The binder covered a stretch of β-strands on the target, the loops around them and the edge of a helix, a surface that mixed aromatic and aliphatic side chains with acidic and basic ones. The target was the SMI1/KNR4 family protein SUKH-1 from Flavobacteriales, and the binder was a three-helix minibinder of 90 residues. All structures were predicted, and every change in binding was computed from them rather than measured.

Target sequence: MDIKFLEQLKDYPSAYPNDIDYQGTIEPISLQEIETLEQLYNNGNTFPKALRELLFLAGNYCYVLDYGWNETEEEIQNELQIYARKWLLKYNKNISRPFFVIDVYNGPEQFLYVYLDEGNNPFVYQAFLPEQNNIKHFASLNKSLSEYINSLIDRVKQGYNPF

Starting binder sequence: DEEQKKAVLKIAYMGRHVLMSLETIIEIARQDGDLTKDEKKDIREFGQKEFKKFEDAVNDVDLDDKQRKILDKKYNQAKKEFDFYMDLAK

Each trial edited the parent, meaning the best binder up to that point. Trial 1 made p.Ala78Lys in helix 3, where the alanine had no lasting contact with the target. The design ranked far higher and became the parent. Lys78 hydrogen-bonded to the backbone of target Pro162, while binder Lys74 gained a salt bridge to target Asp19 and contacts with the C-terminal Phe163. Binder Arg16 lost its own hydrogen bond to Pro162. In this background, the longer side chain may have helped helix 3 engage the target's tail.

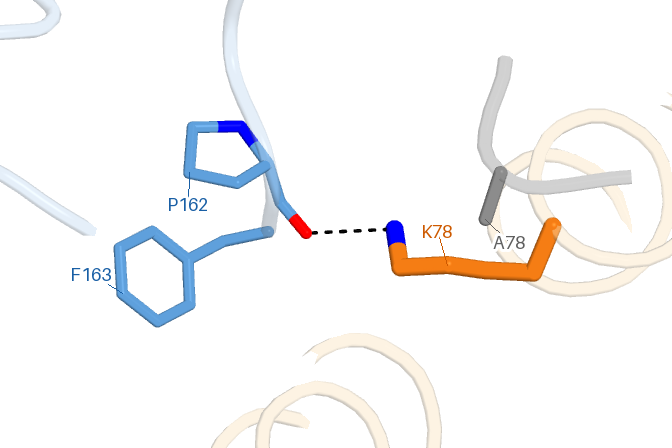
The p.Ala78Lys site, with the old side chain in gray, the new one in orange and target Pro162 and Phe163 in blue. Dashes in these pictures mark polar contacts in a single prediction; a bond that most other predictions lack is treated as absent in the text.

Trial 2 made p.Phe46His in helix 2, at a ring that rested against target Phe128. The edit was predicted to stabilize the complex and was carried forward. His46 lay against the same Phe128. Histidine offers a smaller, more polar ring, but the contacts did not explain the gain.

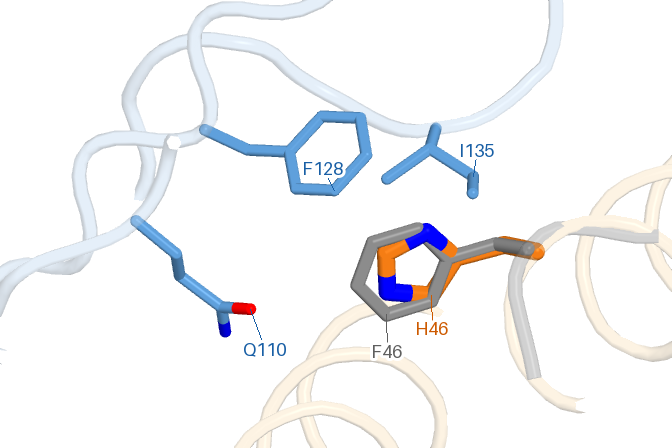
The p.Phe46His site with target Gln110, Phe128 and Ile135.

Trial 3 combined p.Met20Lys in helix 1 with p.Glu50His in helix 2. Met20 had leaned on target Tyr105, and Glu50 had sat near the similarly charged target Glu109. The pair ranked higher, and both edits entered the parent. Lys20 kept the Tyr105 contact, formed salt bridges with target Asp66 and Asp103, and hydrogen-bonded to the backbone of Val64, while binder Arg16 gave up its links to Asp103 and Val64. His50 met target Pro108. Placing a positive charge among acids and removing a repulsion were both plausible benefits, but the trial could not separate them.

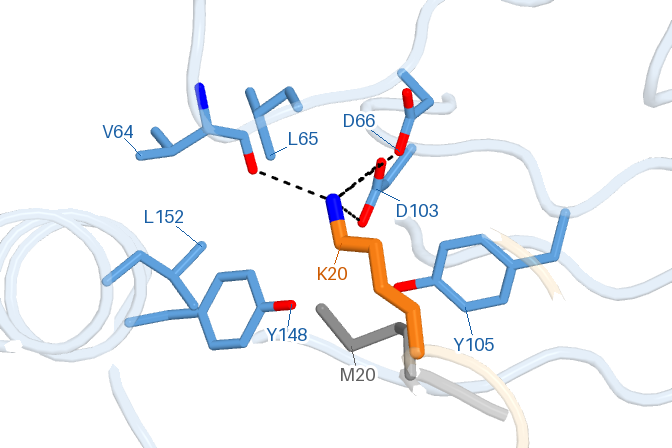
The p.Met20Lys site with target Val64, Asp66, Asp103 and Tyr105.

Trial 4 restored the original alanine with p.Lys78Ala. In this parent, the lysine hydrogen-bonded to the backbone of target Phe163. The ranking hardly moved, and the parent kept Lys78. Ala78 made no persistent contact, and the salt bridge from binder Asp32 to target Lys136 also disappeared. The lysine's large early benefit therefore seemed to depend on context, perhaps because the intervening edits had made its anchoring less necessary.

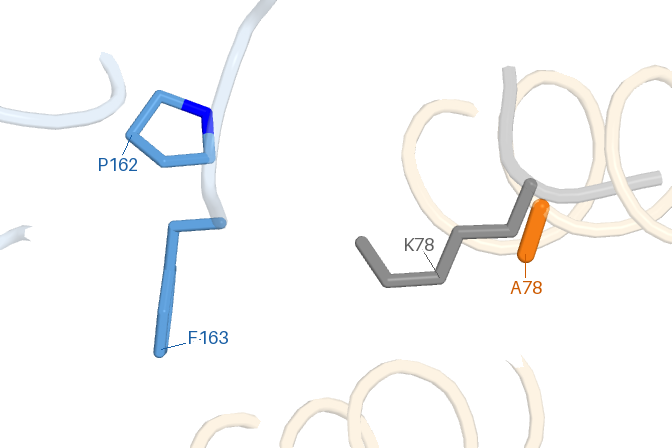
The p.Lys78Ala site with target Pro162 and Phe163.

Trial 5 tested p.Thr24Val in helix 1, where threonine touched target Gln126 and Leu141. Predicted stability was essentially unchanged, so the edit was not kept. Val24 held both contacts and added target Tyr105 and Leu112. The two side chains have nearly the same branched shape, which probably mattered more here than the choice between a hydroxyl and a methyl group.

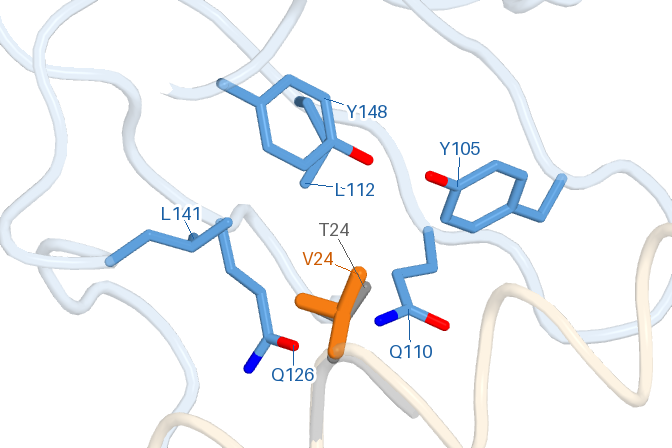
The p.Thr24Val site with target Tyr105, Leu112, Gln126 and Leu141.

Trial 6 introduced p.His17Asp in helix 1. The histidine had lain against target Asp66 and Tyr105 and hydrogen-bonded to the backbones of Val104 and Asn106. This design ranked about level with the parent, which stayed in place. Asp17 retained Tyr105 and bonded to both the backbone and side chain of Asn106, but brought negative charge close to Asp66. The salt bridge to target Asp103 passed from binder Lys20 to Arg16. Rearrangement of this polar network may have offset the repulsion.

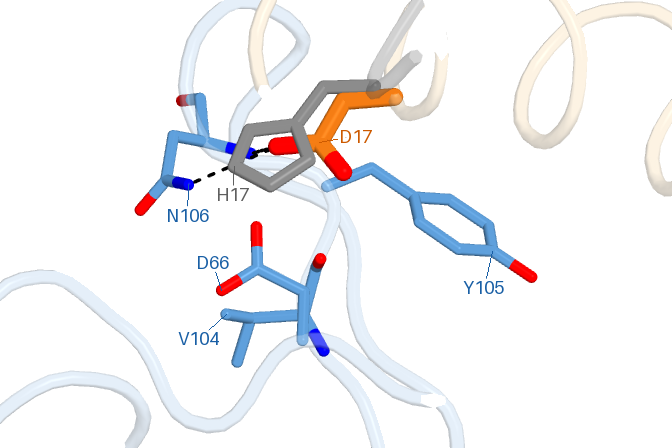
The p.His17Asp site with target Asp66, Val104, Tyr105 and Asn106.

Trial 7 made p.Tyr85Arg in helix 3, where the tyrosine only grazed target Arg155. The edit was predicted to destabilize the complex strongly and was dropped. Arg85 put a positive charge next to Arg155, and farther away, binder Tyr13 lost contact with target Asp66 and Phe163. Repulsion was the likely cause, since Arg155 was otherwise met by the acidic binder residues Glu23 and Glu81. Even a position with little contact could evidently be costly to change.

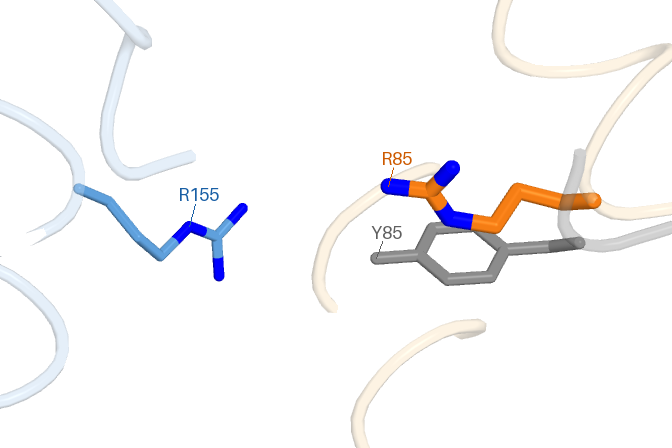
The p.Tyr85Arg site with target Arg155.

Trial 8 shortened an acid in helix 1 with p.Glu27Asp. The glutamate had formed a salt bridge with target Lys143. The design ranked about the same, and Glu27 was retained. Asp27 had no regular partner, presumably because it could not reach as far. The bridge appeared to contribute little, as is common for ion pairs that compete with water.

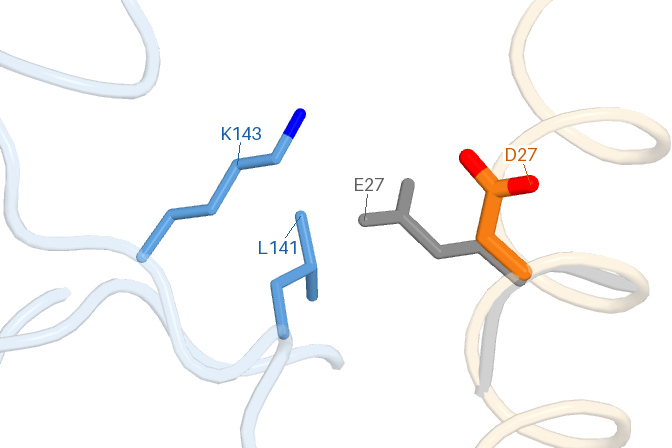
The p.Glu27Asp site with target Leu141 and Lys143.

Trial 9 paired p.Ile28Tyr in helix 1 with p.Lys74Val in helix 3. Ile28 had nestled among target Gln126, Ala139 and Leu141, and Lys74 had formed a salt bridge with target Asp19. The result ranked far lower, and neither edit was kept. Tyr28 touched Ala139 and hydrogen-bonded to target Lys136 but left Gln126 and Leu141, while Val74 merely brushed target Asn161 and Phe163. A poor fit of the larger ring, the lost ion pair or both could have been responsible.

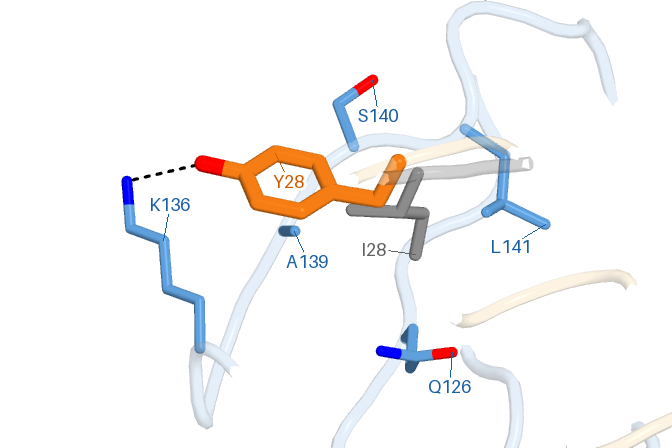
The p.Ile28Tyr site with target Gln126, Lys136, Ala139 and Leu141.

Trial 10 joined p.Arg16Trp in helix 1 to p.Lys74Leu. Arg16 had hydrogen-bonded to the backbones of target Tyr63 and Leu65, paired with Asp66 and lain against Pro162 and Phe163, while Lys74 had paired with target Asp19. A large destabilization was predicted, and the parent stood. Trp16 contacted target Val64, Leu65 and Pro162, and Leu74 reached Phe163. Nonpolar packing apparently could not replace the lost hydrogen bonds and salt bridges. Because this trial and the previous one both removed Lys74, neither established the separate cost of its helix 1 edit.

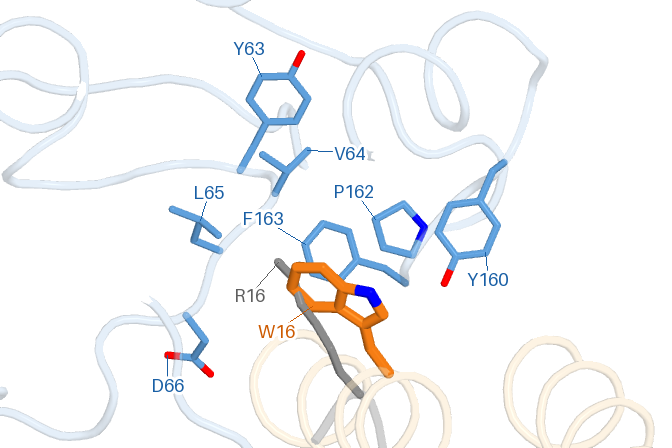
The p.Arg16Trp site with target Tyr63, Val64, Leu65, Asp66, Pro162 and Phe163.

Trial 11 repeated p.Thr24Val alongside the reversal p.His46Phe. Thr24 had touched target Gln126 and Leu141, and His46 had sat against target Pro108, Phe128 and Ile135. The pair was predicted to leave stability much as it was and was not adopted. Val24 added target Leu112, Phe46 kept the histidine's partners, and binder His50 lost Pro108. As valine alone had been neutral, either ring seemed acceptable at position 46 in this background, despite histidine's earlier advantage.

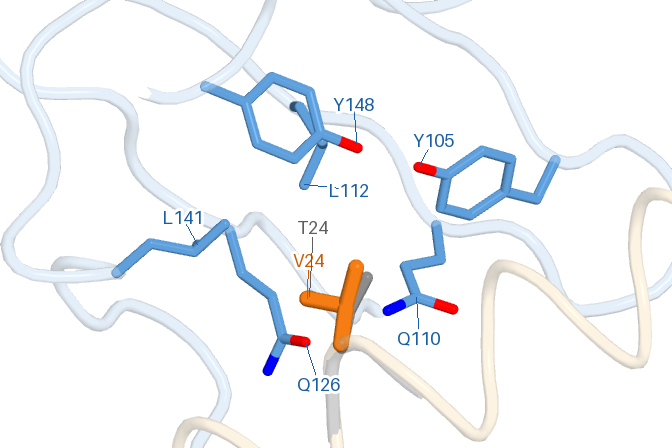
The p.Thr24Val site with target Tyr105, Gln110, Leu112, Gln126 and Leu141.

Trial 12 made p.Ile25Trp in helix 1, where isoleucine lay against target Phe128 and Ile135. The design ranked far lower and was set aside. Trp25 kept both partners and added target Gln132. However, binder Asp32 lost its salt bridge to target Lys136, and binder Asp42 lost its hydrogen bond to the backbone of target Asn134. The bulky indole may have displaced that target loop from its other binder contacts.

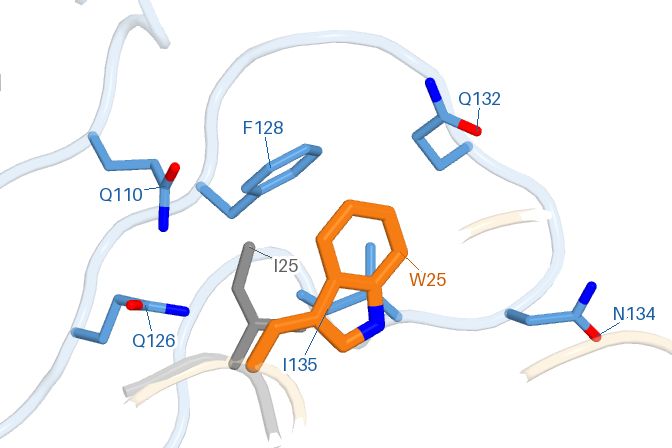
The p.Ile25Trp site with target Phe128, Gln132, Asn134 and Ile135.

Trial 13 tested p.Lys20Trp. The lysine had bridged target Asp66 and Asp103, bonded to the Val64 backbone and rested on Tyr105. This edit was predicted to destabilize the complex, so Lys20 stayed. Trp20 touched target Val64, Tyr105 and Pro162 but made none of the lysine's polar bonds, and binder His46 lost target Pro108 and Ile135. The acidic site probably preferred a slender cation to a large neutral ring, although this did not settle how the credit in trial 3 was shared.

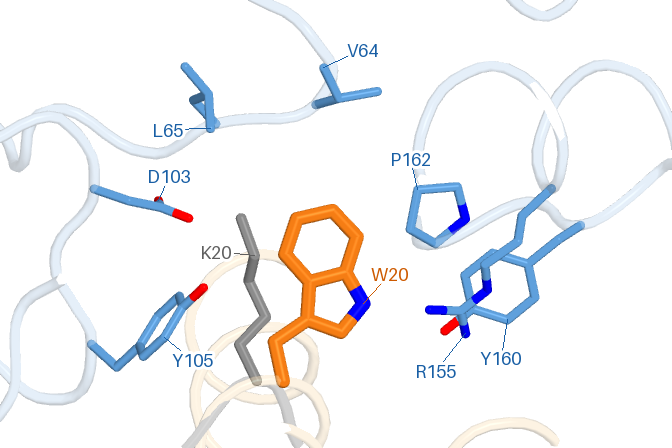
The p.Lys20Trp site with target Val64, Asp103, Tyr105 and Pro162.

Trial 14 reversed a charge in helix 3 with p.Glu81Lys. The glutamate had formed a salt bridge with target Arg155 and both touched and hydrogen-bonded to Tyr160. The ranking was about unchanged, and the parent was retained. Lys81 lay against target Phe163 instead, while binder Lys74 gained contact with target Ile20 and a salt bridge to Asp21. These contacts may have compensated for the loss, and unlike Arg85, the new lysine seemed able to avoid Arg155.

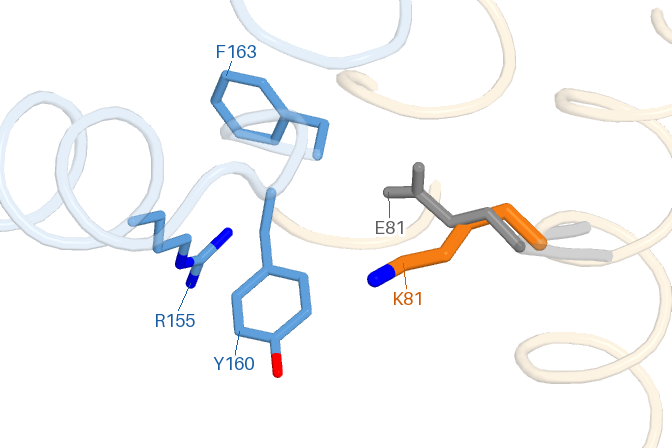
The p.Glu81Lys site with target Arg155, Tyr160 and Phe163.

Trial 15 made p.Asp38Glu in helix 2, where the aspartate made only glancing contact with target Asn134. No appreciable change in stability was predicted, and the edit was not kept. Glu38 also just skimmed Asn134, suggesting that extra length offered nothing at this edge of the interface.

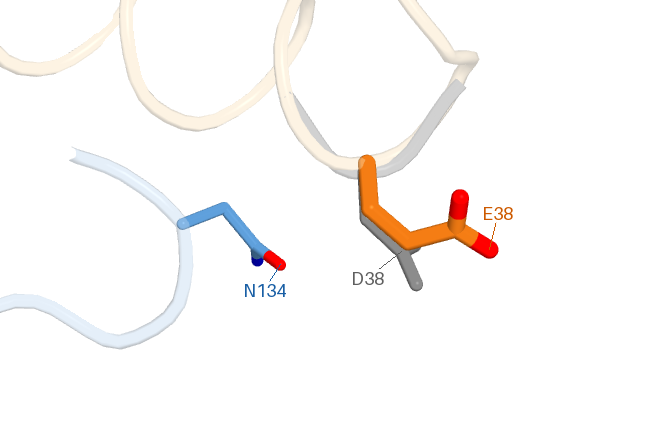
The p.Asp38Glu site with target Asn134.

The best design overall was the one from trial 3, carrying p.Met20Lys, p.Phe46His, p.Glu50His and p.Ala78Lys. It ranked far higher than the starting binder, and its interface was predicted with confidence.

Final binder sequence: DEEQKKAVLKIAYMGRHVLKSLETIIEIARQDGDLTKDEKKDIREHGQKHFKKFEDAVNDVDLDDKQRKILDKKYNQKKKEFDFYMDLAK

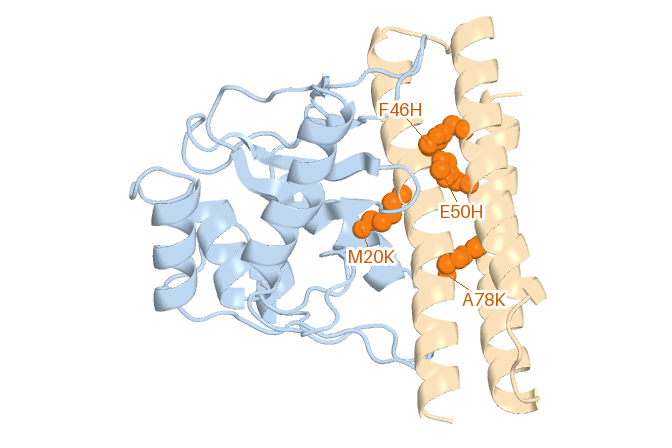
The whole final complex, with the target in pale blue, the binder in pale orange and the side chains that differ from the start as orange spheres.

Taken together, the predictions favored an interface carried mainly by binder helix 1. Long positive side chains at binder positions 16 and 20 suited target Asp66, Asp103 and the nearby loop backbone, with the more direct evidence at position 20. Compact branched residues suited the neighboring patch of target Gln126, Phe128, Ile135 and Leu141: threonine or valine at binder position 24, isoleucine at 25 and, less certainly, isoleucine at 28. Helix 2 contributed a histidine or phenylalanine ring at 46 and a histidine in place of an acid at 50, an edit never tested alone. On helix 3, lysines at 74 and 78 reached target Asp19 and the C-terminal backbone, although Lys74 was replaced only in paired edits and Lys78 became dispensable. Binder positions 17, 27, 38 and 81 tolerated the substitutions tried. The predictions disfavored tryptophan at binder position 20 or 25, arginine at 85 beside target Arg155, and the loss of binder Lys74 combined with a large aromatic residue at 16 or 28.